The starting design is an antibody Fv that sits on a ThuA-like domain-containing protein from Acidobacteriota, with both VH and VL resting on a patch of charged loops and neighbouring strands.

Target: MHSATDTFYEWPDYGQMIGAYFDGHPWHQDVRIRVEDKNHPATNRLPDSLTISDEIYQFRDWSRDRVHVLLSLDPASVDLTKDGVHRTDKDFANAWTRTYGSGRIFYTALGHDAAVWRDTRFQQHLLGGIKWAMGVQ

Starting design: VH: EVQLVESGGGLVKPGGSLKLSCAASGFTVNDYNMSWVRQTPEKRLEWVAMIFGNEGLTYYPDSVKGRFTISRDNAKNTLYLQMSSLRSEDTAMYYCARGKKLNTLAYWGQGTLVTVSA VL: DIQMTQSPASQSASLGESVTITCLASQTDSVFLAWYQQKPGKSPQLLIYAVDNLADGVPSRFSGSGSGTKFSFKISSLQAEDFVSYYCQQKYRMTITFGGGTKLEIK

Predicted structure:
Amino acid sequence: MHSATDTFYEWPDYGQMIGAYFDGHPWHQDVRIRVEDKNHPATNRLPDSLTISDEIYQFRDWSRDRVHVLLSLDPASVDLTKDGVHRTDKDFANAWTRTYGSGRIFYTALGHDAAVWRDTRFQQHLLGGIKWAMGVQ
Amino acid sequence: EVQLVESGGGLVKPGGSLKLSCAASGFTVNDYNMSWVRQTPEKRLEWVAMIFGNEGLTYYPDSVKGRFTISRDNAKNTLYLQMSSLRSEDTAMYYCARGKKLNTLAYWGQGTLVTVSA
Amino acid sequence: DIQMTQSPASQSASLGESVTITCLASQTDSVFLAWYQQKPGKSPQLLIYAVDNLADGVPSRFSGSGSGTKFSFKISSLQAEDFVSYYCQQKYRMTITFGGGTKLEIK
Repeated sequence: MHSATDTFYEWPDYGQMIGAYFDGHPWHQDVRIRVEDKNHPATNRLPDSLTISDEIYQFRDWSRDRVHVLLSLDPASVDLTKDGVHRTDKDFANAWTRTYGSGRIFYTALGHDAAVWRDTRFQQHLLGGIKWAMGVQ
Repeated sequence: EVQLVESGGGLVKPGGSLKLSCAASGFTVNDYNMSWVRQTPEKRLEWVAMIFGNEGLTYYPDSVKGRFTISRDNAKNTLYLQMSSLRSEDTAMYYCARGKKLNTLAYWGQGTLVTVSA
Repeated sequence: DIQMTQSPASQSASLGESVTITCLASQTDSVFLAWYQQKPGKSPQLLIYAVDNLADGVPSRFSGSGSGTKFSFKISSLQAEDFVSYYCQQKYRMTITFGGGTKLEIK
């Protein structure tokens, strides 16, 4: 869950598990999110892109080539010159999956604003990701 | 140092099958997302397969879906491309590749030639 | 689905000149466009990623720009080793698509 994963970001073992370390949230605004894989249970009910208002996270020690990215920020929808933006590759993932040991990891950085939790798109995203991680789908 | 070495290319008749190998060193194949890209005689570059390293999920363009299968063998640190129902338009130099930067293929092998001819 | 129209297909130029190569995308996912160089008999090599970021070790005479569906690649002050082929590339969702290529020839 996003909120539970936030409390563990400062622990090295947790960062190894999800494949990333928290590096700030430069944007808290309407942003455009791209759905990169429409065939995954966490995203198969989402449109190709969506606008959402949330705290948008940035990560360090994260690499796209080591995870399966599901959602990513459209960088044209934000100001990349804003204070606190550290990544220079314009690659800001919002959700991904990976394996760690024998387990499935579903991570989503969305869900900081209370209104997002009432959004049916987010609810479908979260439920699909949890079911996938549990091996149900 | 990252190195990728393809093998298994050759001459095959239409409708035939061929399995390409890509021996990797300097990294563990199963930890990284990897692709096969081909270059036609007309010098066009075409992506033909991707595998997500830590999940094993695979993706293909419509032109090869159902005919090509990407796979790997962790014990041999090798990526494979199984090709079947080959057509003349599948004639190309086949490269394996690994990403490094956003949406890019930073590491490429030397390629292996596949010729599909009657 | 996704088409990348790269132009020109070939270009002649002299040492020290500048050239610009263009790619048009039929659809856009983002600003994530890459440029590759390919020397004869070799595999492609990444030059530019994310529209305008130079890959490690790439000389500053290479540059990229663009937004929306139109992207440009420029070589300033052409060197002898630059007269080879160039390709643009994007990824839209799970699909990787390359431009048709541009062969750069010395006059």

Numbering is sequential along each chain; binder residues are marked VH or VL, and the others belong to the target. VH Asn33 hydrogen-bonds to the backbone of the target loop from Arg64 to Val67, while VH Tyr32 lies against Asp65 and Arg66, and VH Phe52 against His68. VL Phe32 rests on Arg34, and VL Asp52 forms a salt bridge with Lys90.

All structures and effects here come from computation, with none measured by experiment. Each step changes the reference, meaning the best design so far, and is compared with it.

What happens on changing VH valine 29 to phenylalanine and VH asparagine 54 to glycine? Predicted affinity rises, and the pair enters the reference. VH position 29 has no lasting target contact before or after. VH Gly54 gives up the asparagine's packing on target Arg98 and Thr99 and a backbone hydrogen bond to Thr99. Elsewhere, VH Asp31 gains packing on Arg66 and the VH Lys100 backbone bonds to Asp65, while VH Glu55 leaves His68 and VH Tyr32 loses its bond to Arg66. The loops may be settling differently, but neither change can be credited alone.

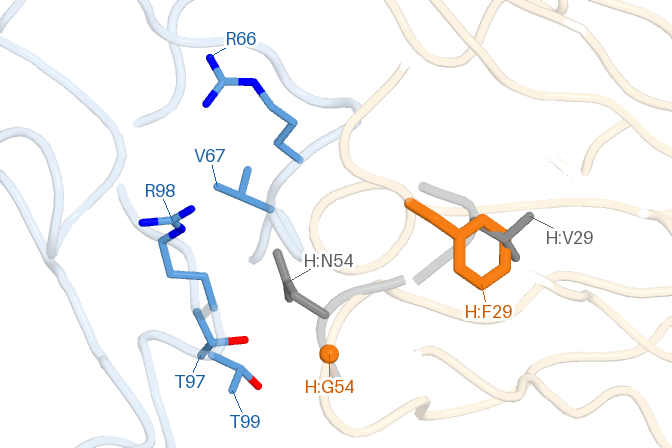
VH valine 29 to phenylalanine and asparagine 54 to glycine, with old side chains gray, new ones orange, and target residues including Arg66, Arg98 and Thr99 blue. Dashes in these pictures mark polar contacts in a single prediction; some don't hold up in repeat predictions, and the text doesn't count them.

What does VH asparagine 103 to aspartate do? It is predicted to be harmless but no better, so the reference stands. The aspartate keeps the packing on Arg64 and adds a salt bridge to it, yet sits near the negative Glu36. Meanwhile, Asp65 trades its bond with the VH Lys100 backbone for a salt bridge with VH Arg98. Gains and costs may roughly cancel.

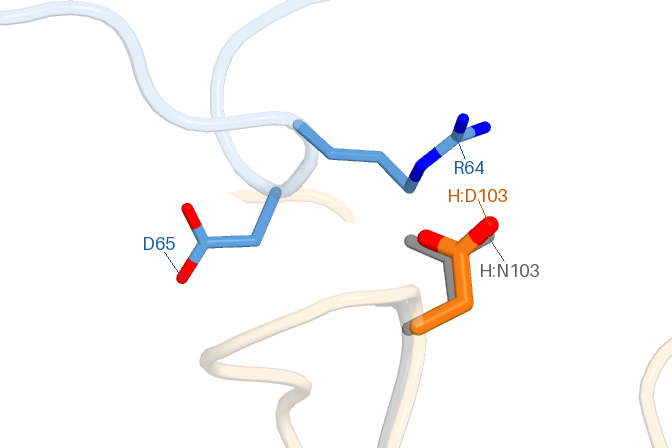
VH asparagine 103 to aspartate, beside target Arg64 and Asp65.

How does VH asparagine 33 to histidine fare? The modelled interface deteriorates sharply, and the change is dropped. The asparagine hydrogen-bonds to the backbone of Arg64, Asp65 and Val67; histidine packs against Asp65 but keeps only the Val67 bond. A compact amide, able to donate and accept hydrogen bonds, probably matches this loop better than a ring does.

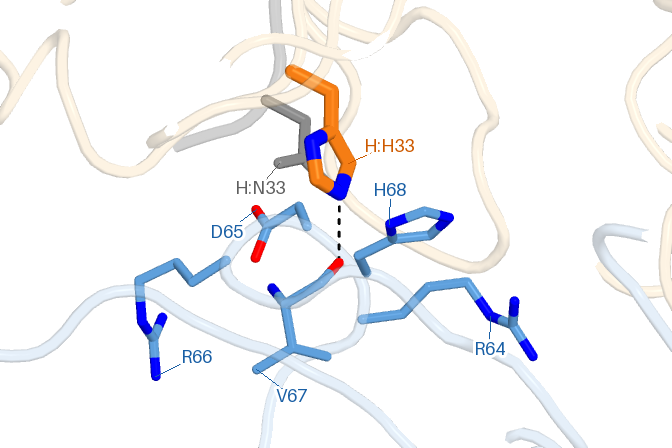
VH asparagine 33 to histidine, with target Arg64 through His68.

What follows from VH phenylalanine 52 to asparagine? Predicted affinity falls steeply, so phenylalanine stays. Its ring lies against His68, whereas the variant cannot be placed reliably on the target. A small polar amide presumably offers too little surface to cover the histidine.

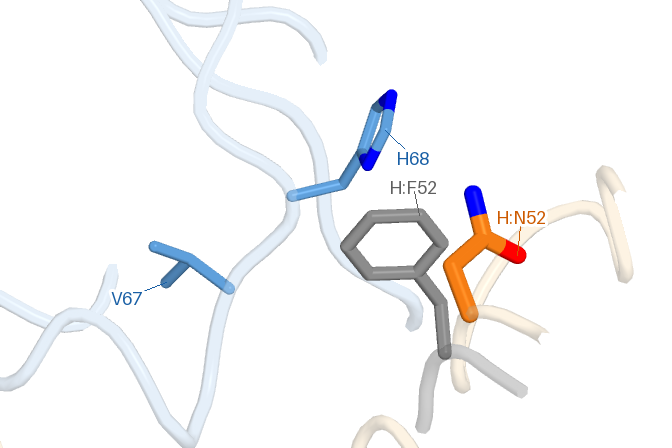
VH phenylalanine 52 to asparagine, near target Val67 and His68.

What if one step changes VH tyrosine 59 to arginine and VH asparagine 103 to lysine? The pair comes out far behind in the prediction and is discarded. In the reference, VH Tyr59 hydrogen-bonds to Asp37 and touches both it and His68, while VH Asn103 rests on Arg64. The variant has no trustworthy pose. Losing the tyrosine and bringing a positive charge toward Arg64 are both plausible costs, which this step cannot separate.

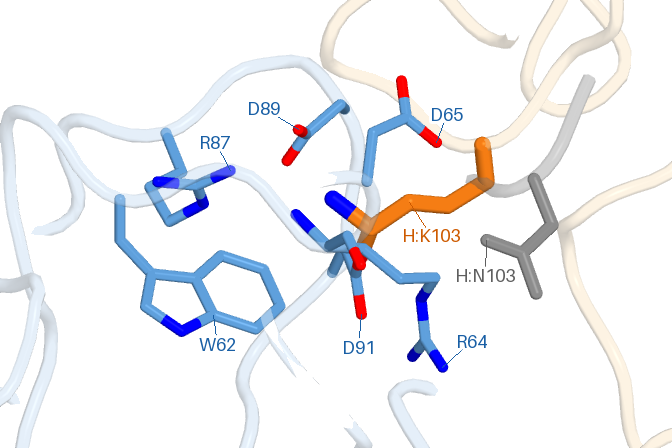
VH asparagine 103 to lysine, with target residues including Arg64, Asp65, Asp89 and Asp91.

What is the effect of VH tyrosine 32 to methionine? The modelled interface improves, and this becomes the reference. Both side chains lie against Asp65 and Arg66, so the differences appear among the neighbours: the VH Thr28 backbone now bonds to Arg66, and VH Asp31 forms salt bridges with target Arg66 and Arg98. The slimmer, flexible methionine may let the surrounding loop approach these arginines.

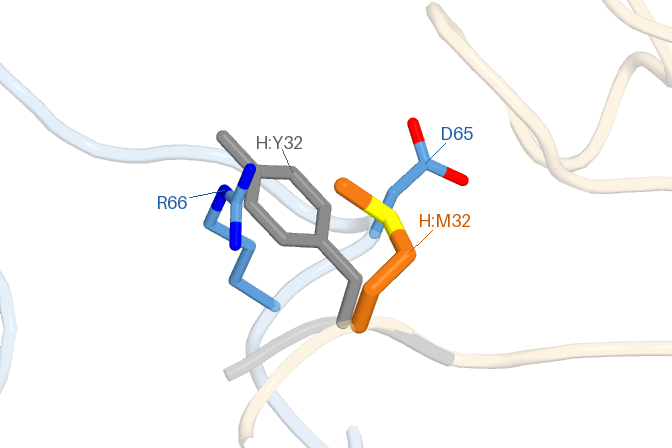
VH tyrosine 32 to methionine, beside target Asp65 and Arg66.

Where does VH glycine 99 to serine leave the design? It comes out level in the prediction and is not kept. Either residue only grazes Asp65, which gains a salt bridge with VH Arg98 and loses its bond to the VH Lys100 backbone. There seems to be room for a small side chain, but little for it to do.

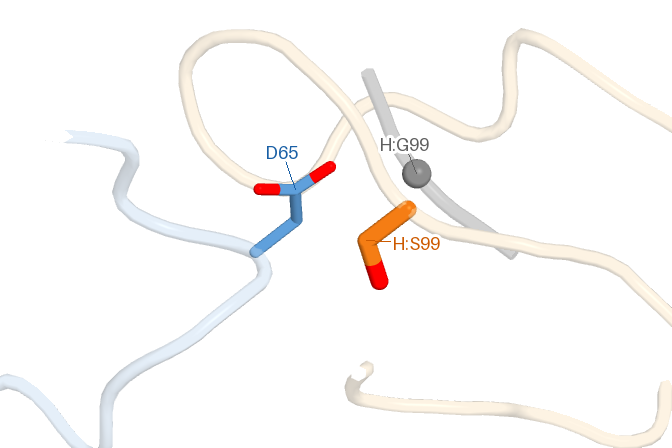
VH glycine 99 to serine, near target Asp65.

What comes of VL phenylalanine 32 to leucine together with VL aspartate 52 to leucine? The combination is predicted to be very harmful, and the reference is unchanged. VL Phe32 spreads across Arg34, Glu36 and Arg64, and VL Asp52 pairs with Lys90. Leucine supplies neither a flat aromatic face nor a negative charge. Either loss could matter, and no dependable arrangement emerges to show what replaces those contacts.

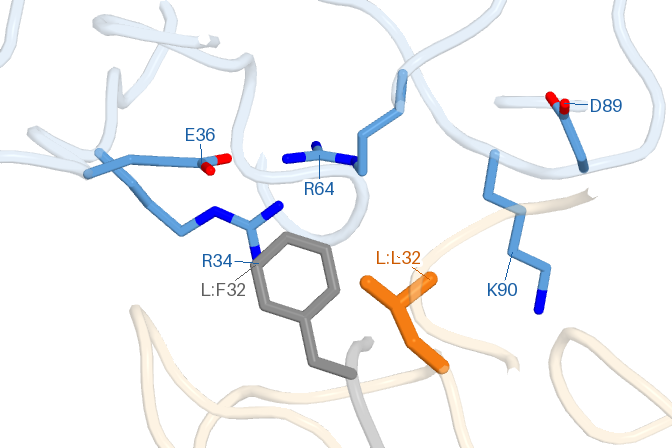
VL phenylalanine 32 to leucine, with target Arg34, Glu36, Arg64, Asp89 and Lys90.

How does the design respond to VH glycine 53 to phenylalanine? Predicted affinity falls a long way, so glycine remains. It only brushes Thr99, and the variant's placement is too uncertain for contacts to explain the result. The loop may lack room for a ring, or may need a backbone shape that glycine adopts easily.

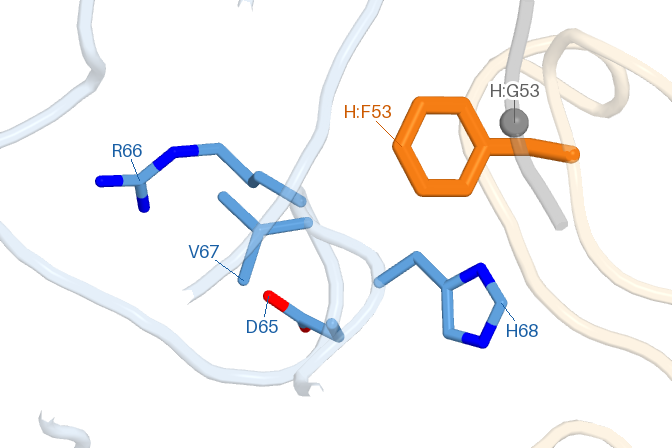
VH glycine 53 to phenylalanine, with target Asp65 through His68.

What about VH threonine 28 to tyrosine? Predicted affinity is about the same, and threonine is retained. Both residues hydrogen-bond to Arg66 through their own backbone, which probably explains why the side chain makes little difference.

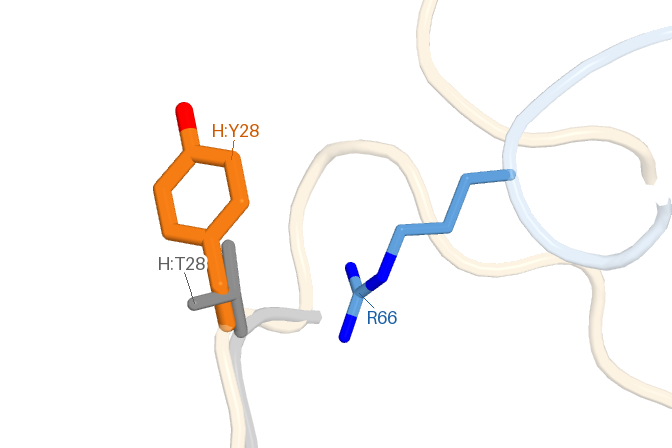
VH threonine 28 to tyrosine, beside target Arg66.

What results from VH glutamate 55 to phenylalanine? The modelled interface holds steady, and the reference keeps glutamate. The salt bridge to Arg104 gives way to packing against Thr99, Gly103 and Arg104, plus a backbone hydrogen bond to Thr99. These contacts apparently make up for the lost charge pair.

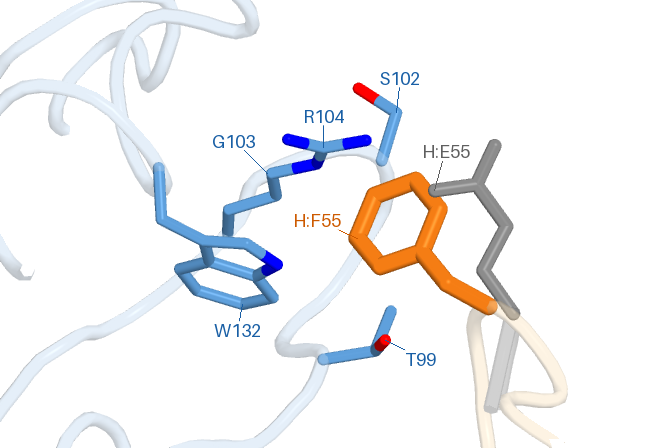
VH glutamate 55 to phenylalanine, with target residues including Thr99, Gly103, Arg104 and Trp132.

What does VH asparagine 103 to aspartate do in the present reference? It is predicted to be helpful and is carried forward. The asparagine now scarcely reaches Arg64, while aspartate packs against it and forms a salt bridge, still close to Glu36. Asp65 again swaps the VH Lys100 backbone for VH Arg98. In addition, VH Lys101 pairs with Asp89 and VL Ala50 packs against Lys90. These extra gains may explain why a formerly neutral change now helps. The two backgrounds differ only at VH position 32, suggesting that one loop influences how another fits.

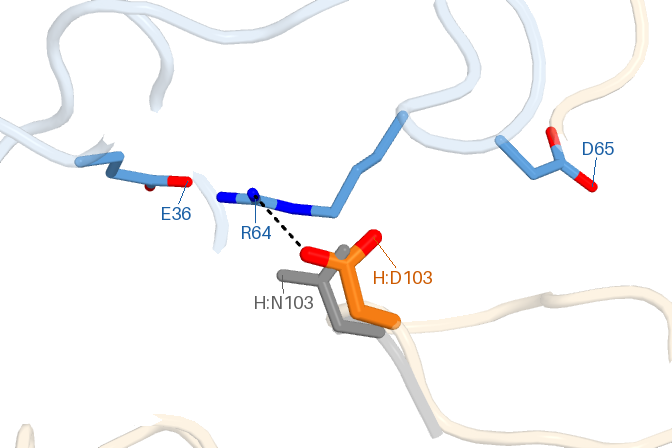
VH asparagine 103 to aspartate, with target Glu36, Arg64 and Asp65.

How does VH glutamate 55 to aspartate compare? It comes out behind in the prediction and is set aside. The glutamate pairs with Arg104, touches Trp132 and bonds through its backbone to Thr99. Aspartate instead hydrogen-bonds to His68 and Thr97 and leans on His68, while VL Arg93 loses a salt bridge to Asp48. Since uncharged phenylalanine is tolerated here, reach toward Arg104 seems more important than charge.

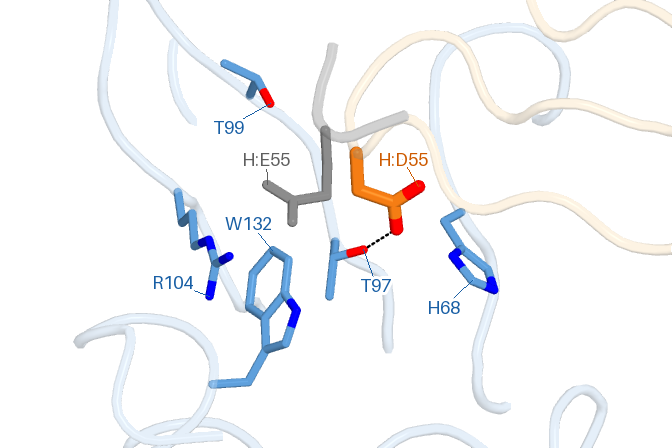
VH glutamate 55 to aspartate, among target His68, Thr97, Thr99, Arg104 and Trp132.

What happens when VH asparagine 33 to histidine accompanies VH glutamate 55 to aspartate? The modelled interface deteriorates, and neither is adopted. Histidine bonds to the backbone of Arg64 and Val67 but loses the hydrogen bonds to Asp65, and aspartate again leaves Arg104 for His68. VH Thr28 and VH Asp31 also lose their hold on Arg66. Each change is unfavorable alone, so both may contribute.

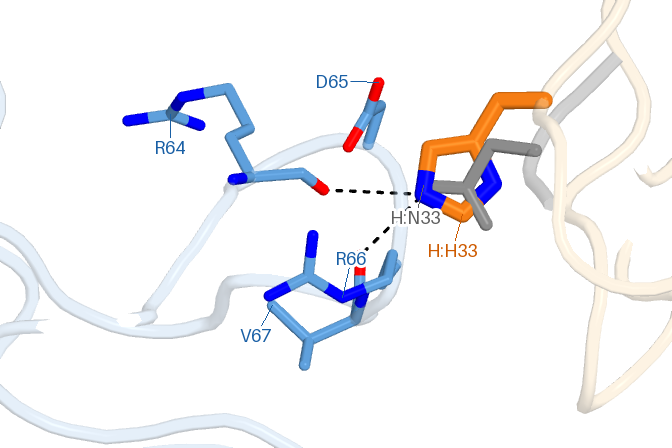
VH asparagine 33 to histidine, with target Arg64 through Val67.

What is the outcome of VH phenylalanine 52 to isoleucine? It is predicted to be harmful, and the reference stands. Isoleucine still touches His68, but VH Thr28 and VH Asp31 lose their contacts with Arg66. Taken with the asparagine result, this suggests that a hydrophobic side chain preserves the local contact, while a flat ring better supports the wider fit.

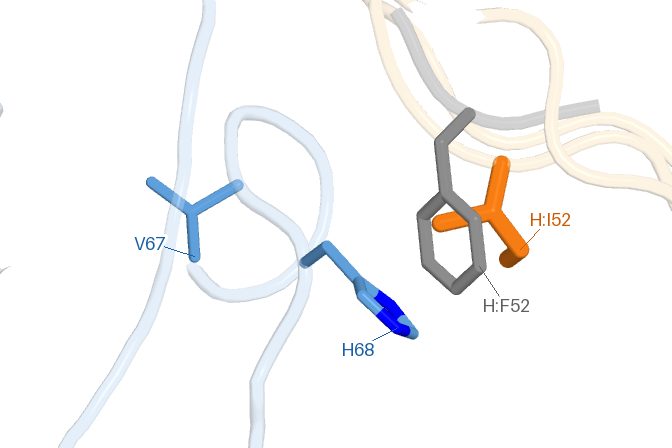
VH phenylalanine 52 to isoleucine, near target Val67 and His68.

The best design overall carries four changes, all in VH: valine 29 to phenylalanine, tyrosine 32 to methionine, asparagine 54 to glycine and asparagine 103 to aspartate. It comes out far ahead of the start in the prediction, with a confidently modelled interface.

Final design: VH: EVQLVESGGGLVKPGGSLKLSCAASGFTFNDMNMSWVRQTPEKRLEWVAMIFGGEGLTYYPDSVKGRFTISRDNAKNTLYLQMSSLRSEDTAMYYCARGKKLDTLAYWGQGTLVTVSA VL: DIQMTQSPASQSASLGESVTITCLASQTDSVFLAWYQQKPGKSPQLLIYAVDNLADGVPSRFSGSGSGTKFSFKISSLQAEDFVSYYCQQKYRMTITFGGGTKLEIK

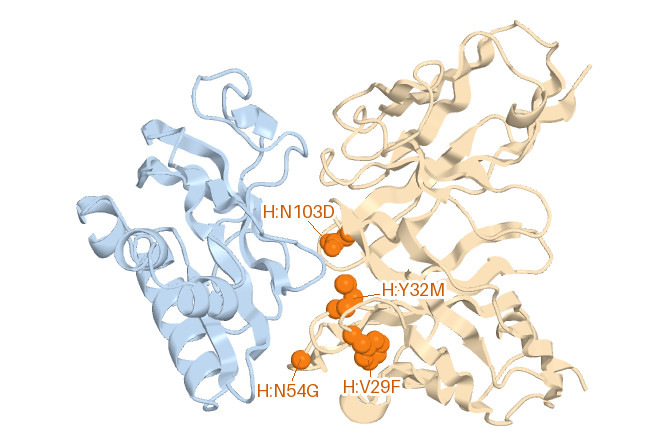
The whole final complex, with the target pale blue, the binder pale orange and side chains that differ from the start as orange spheres.

Against this target, the predictions favor a close fit along Arg64 to His68: asparagine at VH 33 to bond with the loop backbone, an aromatic ring at VH 52 against His68, and methionine at VH 32, with VH Asp31 pairing with Arg66 beside it. Once that methionine is present, aspartate at VH 103 is favored opposite Arg64. VH 55 does best with a side chain that reaches Arg104, charged or aromatic, and VH Phe29 and VH Gly54 are supported as a pair. VH Tyr59 on Asp37, VL Phe32 on Arg34 and VL Asp52 on Lys90 look worth preserving, though the evidence comes only from paired changes.

The predictions disfavor histidine at VH 33, asparagine or isoleucine at VH 52, a bulky ring at VH 53 and the shorter acid at VH 55. Keeping a residue's charge or hydrophobic character is not enough in these models; its length and shape must also suit the site.